# Side-chain requirements of a nanobody against a helical face of a PIN toxin

A helical protein surface that mixes hydrophobic and polar side chains poses a particular chemical problem. A binder must cover the nonpolar groups closely, while offering new partners to any hydroxyls and charges from which it strips water. The surface examined here, where leucines, valines and phenylalanines lie among serines, glutamates and lysines, belongs to a putative PIN-family toxin from a Bacteroides toxin-antitoxin system.

Target sequence: MRGARKKRVIVDTNCWISFLIGRKLSSLVSLLSDDRIDLVLCDELLEEIREVTQRPKFARYFPLEEVESLLSFLRLKGILFEPSQDIHICRDEEDDYLLALAVEAKAHYLVTGDKDLLVIKKITSCRIVDVKTFEEEMKI

Starting nanobody: DVQLVESGGGLVQPGGSLRLSCAASESISSDDVMAWYRQGPGEQRELVAVINNDGFTVYADSVKGRFTISRDNAKNMVYLLMSNLRPEDTAVYYCNRLGRSPWGQGTQVTVSS

In silico complex, binder last:
């Protein structure tokens, strides 16, 4: 099949943290082995994952070396974009970078459990969906 | 306390093949994701290939189609079959449980005509 079927996918920080809390690194590898998925990343997303996992209440569960290995693994598969600082699709400054990333990367999916993002449903042609919906649409 | 010992490196001509081996001192658990990393001269260690317990794999774009990671849990072994080697593949190769200390000494691969 010619590569026109790849989907550009953003996965938010909370979804990544849920994989780490569930100790499902093996499942993450299975998901990312799917050649139909182009993972979209940016430095802000990777730094947010690092920052959240190192908060005092989480640091015991997320040794820094394992977090850095996750980030290296994400960079292995992912495509790094830098969202524009001047994109003002703005409703909420803390969510701006994910929405800007979706627009800049022409993403097909933004996968999140955040209800404040889910109620937007779509930005440009990017669908904002939970993990269950994403897996169903990708036939995973 | 898991010790990982890499072997199988050597000098090879461009286009050649090598099979690297990684022996673990303890049983590799079902939750362990095993990986090969490499570090070229003056470079940072980079992740090359990953394999989970079910045999699913992810590769760096620079090696996809040329390298194959595999594991044999009964023997506590992880392998990297490298084919169509290029000079830019020259590096010390390390086997690891996805970035967990400690690191082994690595095995040198040199691709040179």
């Amino acid at each position: 099949m010619r590569g026109a079927r790849k989907k550009r996918v953003i996965v938010d920080t909370n979804c990544w943290i849920s994989f780490l809390i569930g100790r499902k690194l093996s499942s993450l590898v299975s998901l990312l082995s799917d050649d139909r998925i182009d993972l979209v990343l940016c430095d802000e997303l990777l730094e947010e994952i690092r920052e959240v996992t190192q908060r005092p209440k989480f640091a015991r569960y997320f040794p820094l070396e394992e977090v850095e290995s996750l980030l290296s693994f994400l960079r292995l598969k992912g495509i790094l974009f830098e969202p524009s600082q001047d994109i003002h699709i703005c409703r909420d400054e803390e969510d701006d970078y994910l929405l800007a990333l979706a627009v800049e990367a022409k993403a097909h999916y933004l996968v999140t459990g955040d209800k404040d993002l889910l109620v937007i449903k779509k930005i440009t042609s990017c669908r904002i969906v939970d993990v269950k919906t994403f897996e169903e649409e990708m036939k995973i | 306390d898991v010790q990982l010992v890499e072997s199988g490196g050597g000098l090879v001509q461009p286009g050649g093949s090598l099979r690297l081996s990684c022996a673990a001192s303890e049983s590799i658990s079902s939750d362990d994701v095993m990986a090969w990393y490499r570090q070229g001269p003056g470079e940072q260690r980079e992740l090359v290939a990953v394999i989970n317990n079910d045999g699913f794999t992810v590769y760096a774009d620079s090696v996809k189609g040329r390298f194959t990671i595999s594991r044999d849990n009964a023997k506590n072994m992880v392998y990297l079959l490298m084919s169509n080697l290029r000079p830019e593949d020259t590096a010390v190769y390390y086997c690891n449980r996805l970035g967990r200390s400690p690191w082994g000494q690595g095995t040198q691969v040199t691709v040179s005509s």

All structures and changes in binding described here were predicted by computation; none was measured. Each design was made from, and compared with, the best one so far, called the reference. Target residues are identified as such, and all others belong to the nanobody.

In the starting model, Val33 of CDR1 and Val50, Asn52 and Phe56 of CDR2 gathered around target Val29, while Val58 and framework Leu47 lay against target Phe73. CDR3 made mostly polar contacts with target Glu65, Glu66 and Ser69.

## Contacts across the binding loops

The first design combined Leu98Tyr, Arg100Glu and Ser101Tyr, and its predicted effect was negative. In the reference, Leu98 rested on target Ser69, Arg100 formed a salt bridge with target Glu66, and Ser101 hydrogen-bonded to target Glu65. The edited nanobody could not be placed reliably. Bringing a carboxylate toward the target's glutamates may have been unfavorable, but this could not be separated from the added bulk of the tyrosines.

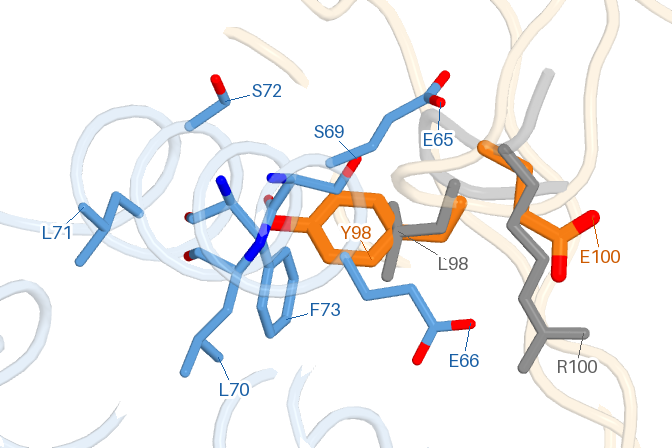
Leu98Tyr and Arg100Glu overlaid on the reference pose near target Glu65, Glu66 and Ser69, with old side chains gray, new ones orange and target residues blue. These views use one predicted model apiece and draw its polar contacts as dashes; only those that persist from model to model count as bonds in the text.

Val58Pro, in CDR2, was predicted to be deleterious. Valine had fitted against target Leu32, Ser33, Phe73 and Leu76, and no dependable pose emerged with proline. Because proline restricts the backbone and lacks an amide hydrogen, it may have distorted the segment that presented this contact.

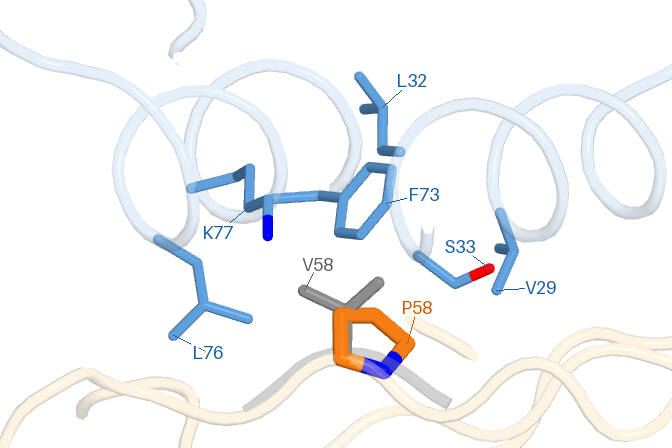
Val58Pro overlaid on the reference pose beside target Leu32, Ser33, Phe73 and Leu76.

Together, Val33Leu, Asn52Phe and Gly99Glu had a negative predicted effect. Val33 had touched target Leu25, Ser26 and Val29, Asn52 had hydrogen-bonded to target Ser26 and Ser30, and the Gly99 backbone had bonded to target Ser69. Phenylalanine cannot reproduce the hydrogen bonds of an amide side chain, but the new arrangement was too uncertain to establish a cause.

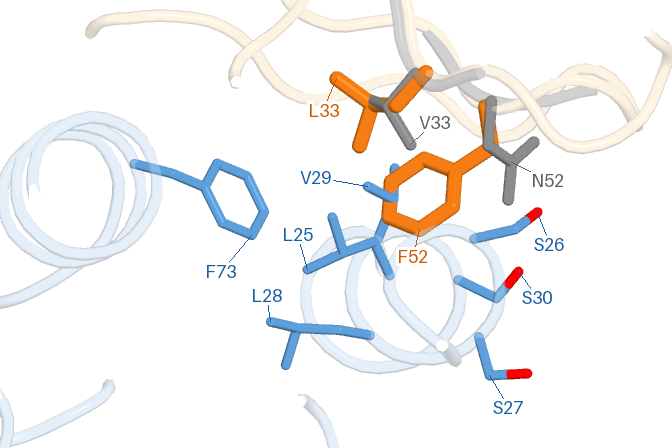
Asn52Phe and Val33Leu superimposed on the reference pose near target Leu25, Ser26, Val29 and Ser30.

## CDR3 and the surface around target Glu66

Gly99Phe was predicted to be beneficial, and this design became the reference. Where glycine had offered a backbone hydrogen bond to target Ser69, the ring lay against target Leu20, Leu25, Ser69, Leu70 and Phe73. The nanobody shifted on the surface, and Ser101 lost its hydrogen bonds to target Glu65. Covering the hydrophobic patch apparently outweighed these polar interactions, for which water competes.

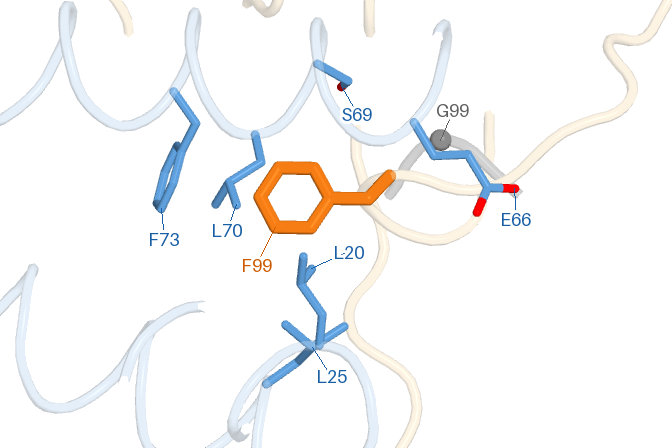
Gly99Phe among target Leu20, Leu25, Leu70 and Phe73, with the earlier nanobody laid onto the new pose.

For Phe99Leu, Arg100Tyr and Ser101Asp in combination, the predicted effect was strongly negative. Alongside the Phe99 packing, the reference had a marginal contact from Arg100 and a backbone hydrogen bond from Ser101, both to target Glu66. The design gave no trustworthy pose. Loss of the ring at position 99 and a new acid near that glutamate were both plausible causes.

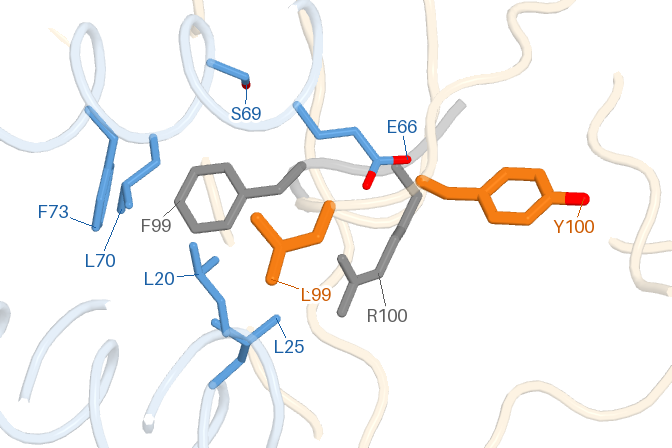
Phe99Leu and Arg100Tyr overlaid on the reference pose near target Leu20, Leu25, Glu66 and Leu70.

Arg100Phe had a positive predicted effect and was carried forward. The arginine by then only grazed target Glu66, so the original salt bridge was no longer there to lose. Phe100 bonded to that glutamate through its backbone. Elsewhere, backbone hydrogen bonds appeared from Arg45 to target Ser69 and from Tyr59 to target Lys77, which also gained a salt bridge with the nanobody's Asp61. The benefit may therefore have come from better seating of the whole domain, more than from the new ring itself.

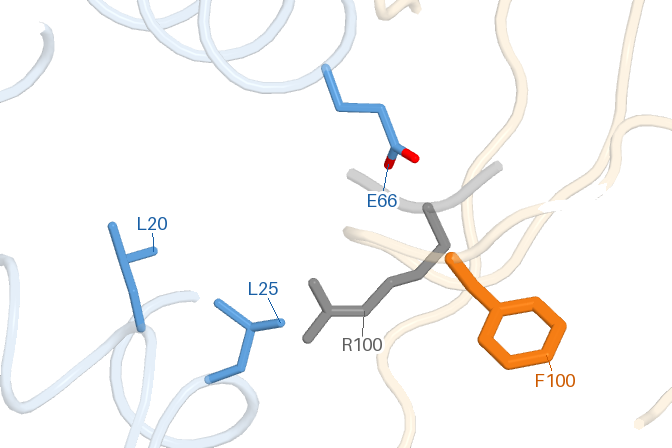
Arg100Phe shown with target Leu20, Leu25 and Glu66.

Phe99Ser was predicted to be deleterious. In the updated reference, Phe99 nestled among target Leu20, Leu25, Phe62, Glu66, Val67 and Leu70, with a backbone hydrogen bond to the glutamate. Serine scarcely reached target Leu25 and Glu66, and the Phe100 backbone bond also disappeared. A small polar side chain presumably left the hydrophobic patch uncovered.

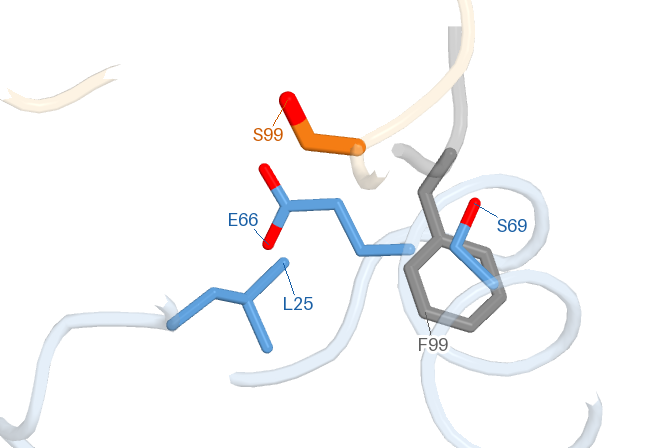
Phe99Ser near target Leu25, Glu66 and Ser69, with the earlier nanobody laid onto the new pose.

The predicted effect of Phe99Ile was strongly negative. Isoleucine made only glancing contacts in the region the ring had filled, including target Leu20, Leu25 and Leu70, and the nanobody's Leu98 lost its packing against target Leu25. Hydrophobicity alone thus seemed insufficient, perhaps because a shorter, β-branched side chain could not reach as a flat ring did. The contacts did not clearly explain why isoleucine fared worse than serine.

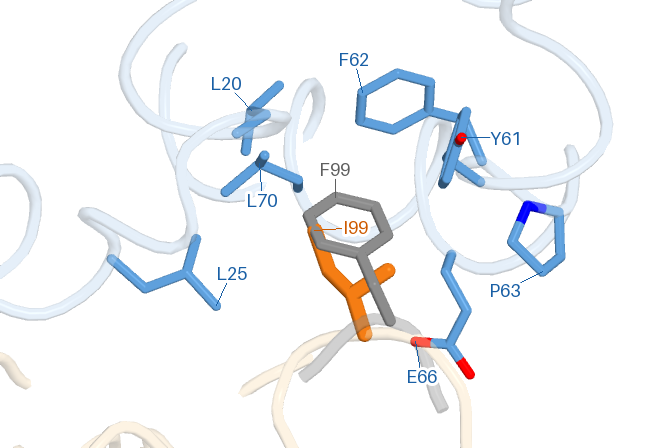
Phe99Ile shown with target Leu20, Leu25, Tyr61, Phe62, Glu66 and Leu70.

## The loops along target Ser26, Val29 and their neighbors

A design carrying Val33Thr, Asn52Arg and Phe100Met was predicted to be strongly deleterious. The reference had Val33 against target Leu25 and Val29, Asn52 bonded to target Ser26 and Ser30, and the Phe100 backbone bonded to target Glu66. No reliable placement was found afterward. A hydroxyl at a nonpolar contact, or a long cation replacing a compact amide, could have contributed.

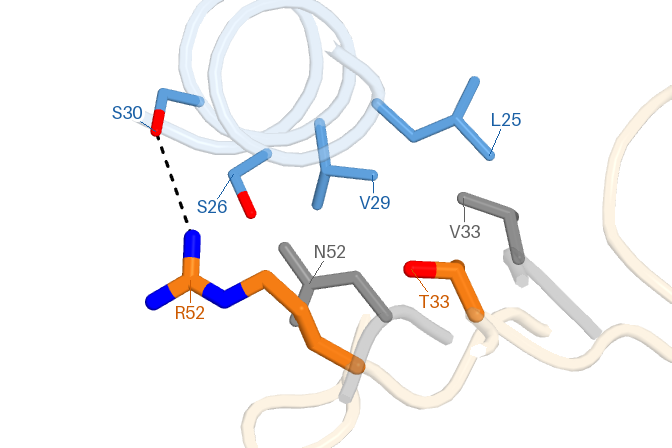
Asn52Arg and Val33Thr beside target Leu25, Ser26, Val29 and Ser30.

Asp32Glu, Val50Leu and Tyr59His were jointly predicted to be beneficial, and all three entered the reference. Asp32 had made no stable contact, whereas Glu32, longer by a methylene group, hydrogen-bonded to the backbone of target Leu25 and Ser26 and rested against that serine. Leu50 kept the contact with target Val29, and His59 kept the backbone bond to target Lys77, although Phe100 lost its bond to target Glu66. The added reach of Glu32 was the most visible gain, but its contribution was not isolated.

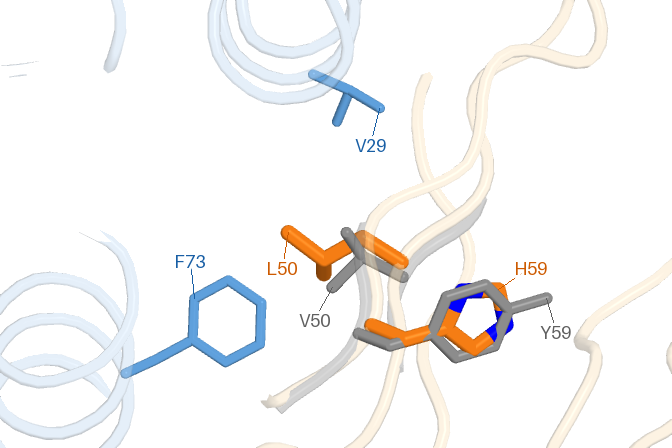
Tyr59His and Val50Leu shown with target Val29 and Phe73.

With Val58Asn, the predicted effect was negative. Valine had lain against target Leu32, Ser33, Phe73 and Lys77. Asparagine retained this packing except at the serine, and added hydrogen bonds to target Lys77 and the backbone of target Leu32. These bonds probably failed to repay the cost of dehydrating an amide in a partly nonpolar site.

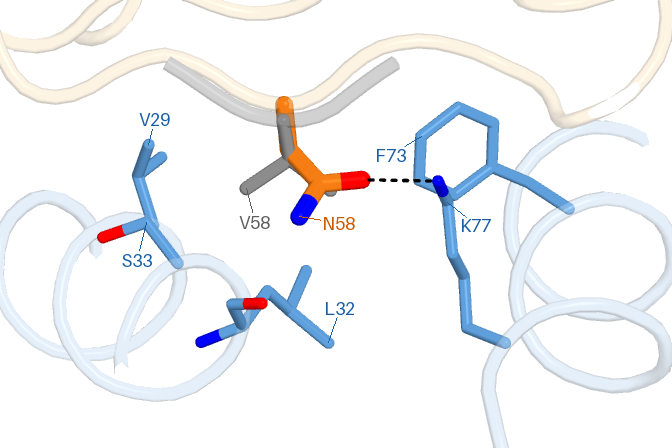
Val58Asn among target Leu32, Ser33, Phe73 and Lys77.

Met34Leu, in CDR1, was predicted to be neutral and was not retained. Neither residue made persistent contact with the target, consistent with a conservative exchange outside the interface.

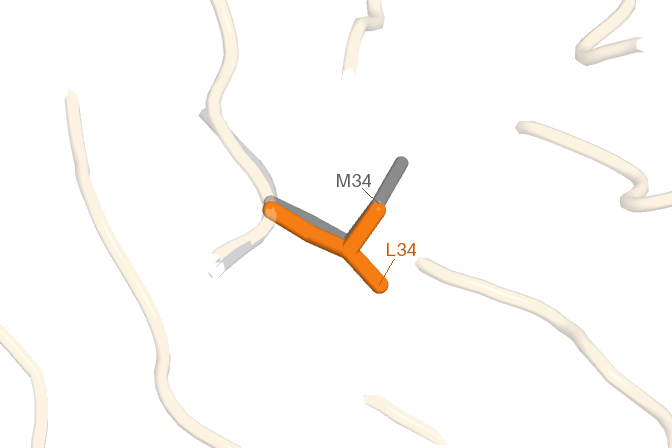
Met34Leu, with no target residue close enough to be drawn.

Combining Asp54Leu, Arg97Tyr and Phe100Tyr left predicted binding about the same, and the reference stood. Position 54 traded a faint contact with target Ser26 for one with target Ser30. Position 97 lost its slight contact with target Glu66, while Tyr100 gained one that Phe100 lacked. These positions seemed peripheral enough to tolerate substantial changes in chemistry, although opposing effects could have cancelled.

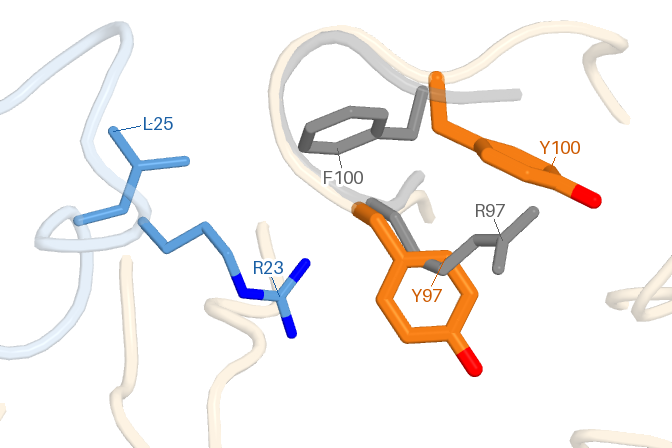
Phe100Tyr and Arg97Tyr near target Arg23 and Leu25.

The design with Asn52Arg, Thr57Ser and Phe99Leu had a negative predicted effect. Arg52 preserved hydrogen bonds to target Ser30 and the backbone of target Ser26, but not to the latter's side chain. Leu99 covered the same residues as phenylalanine, yet lacked its backbone bond to target Glu66, and position 57 remained marginal. Elsewhere, Trp103 gained a hydrogen bond to target Glu66, while Phe56 lost contact with target Ser30 and Ser33. Several small losses may have accumulated, with no single edit demonstrably responsible.

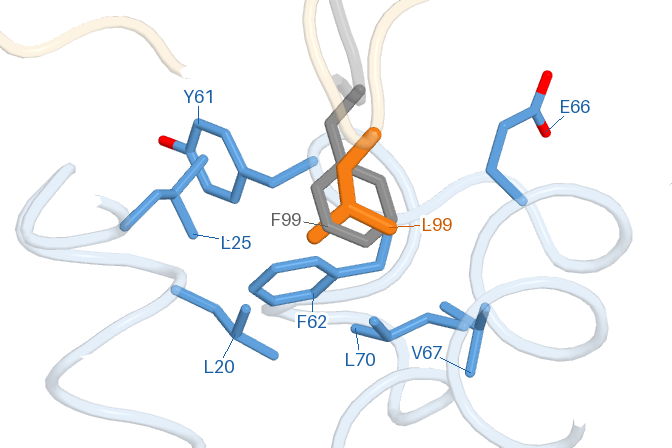
Phe99Leu among target Leu20, Phe62, Glu66, Val67 and Leu70.

## CDR1 and CDR2 between target Leu25 and Ser33

Val33Gln, paired with the reversion Leu50Val, was predicted to be strongly deleterious. Both reference residues had sat firmly on target Val29, with Val33 also reaching target Leu25, whereas their replacements merely brushed that valine. Leu47 also lost contact with target Leu70, Asn52 a hydrogen bond to target Ser26, and Phe56 its contact with target Ser33. Since earlier references had accommodated Val50, the longer, polar glutamine was the likelier cause, though it was not tested alone.

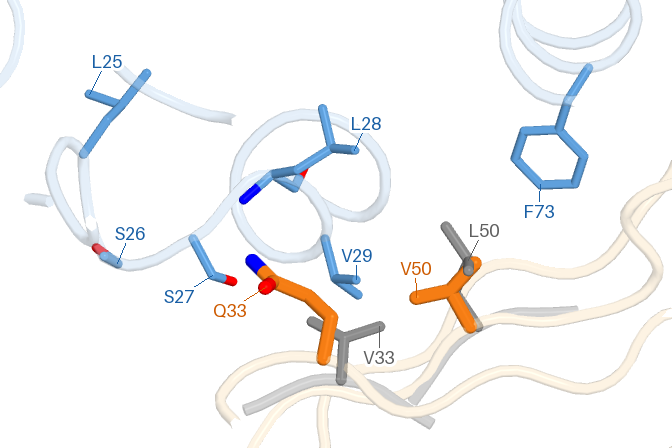
Val33Gln and Leu50Val near target Leu25, Ser26, Val29 and Phe73.

Glu32Asn, Asn53Asp and Thr57Val were together predicted to be neutral and were not adopted. Asn32 gave up the glutamate's bonds to the target backbone, but position 53 advanced from a light touch on target Ser26 to a hydrogen bond. Val57, like threonine, only skimmed target Val29 and Ser33. One polar attachment in this region may have substituted for another.

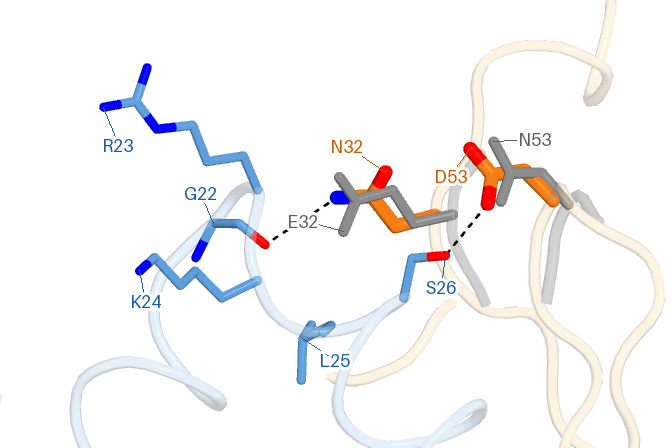
Glu32Asn and Asn53Asp beside target Arg23, Leu25 and Ser26.

For Asp31Ile with Phe56Glu, the predicted effect was positive, and both edits were kept. Position 31 had no lasting contact before or after. Phe56 had rested on target Ser30 and Ser33, whereas Glu56 both touched and hydrogen-bonded to target Ser30. A carboxylate plausibly suited this hydroxyl-bearing surface better than a ring, although an indirect contribution from Ile31 could not be excluded.

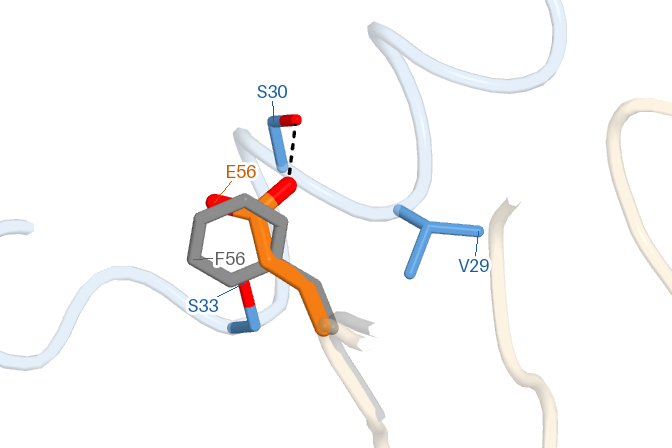
Phe56Glu beside target Val29, Ser30 and Ser33.

## The interface as a whole

This last design was the best overall, with a confidently modelled interface and far better predicted binding than the start. It carried Asp31Ile, Asp32Glu, Val50Leu, Phe56Glu, Tyr59His, Gly99Phe and Arg100Phe.

Final nanobody: DVQLVESGGGLVQPGGSLRLSCAASESISSIEVMAWYRQGPGEQRELVALINNDGETVHADSVKGRFTISRDNAKNMVYLLMSNLRPEDTAVYYCNRLFFSPWGQGTQVTVSS

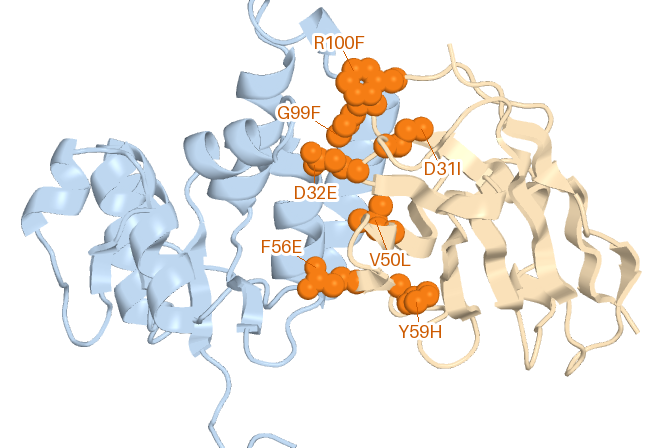
The final complex, with the target pale blue, the nanobody pale orange and side chains that differ from the start as orange spheres.

The predictions favored well-fitted nonpolar side chains on the target's hydrophobic patches. The clearest preference was for phenylalanine at position 99, against target Leu20, Phe62, Val67 and Leu70. Valine was favored at position 58, beside target Leu32 and Phe73, while Val33 and Leu50 covered target Val29 and framework Leu47 met target Leu70 and Phe73. With Phe99 in place, phenylalanine was also preferred to arginine at position 100, apparently indirectly.

Around these patches, the favored design supplied polar partners: Glu32 for the backbone of target Leu25 and Ser26, Asn52 for target Ser26 and Ser30, Glu56 for target Ser30, and Asp61 and the His59 backbone for target Lys77. The predictions argued against serine or isoleucine at position 99, and against proline or asparagine at position 58. Less certainly, because the edits came in groups, they also disfavored leucine at position 99, replacement of Val33, and bulky side chains in place of Asn52.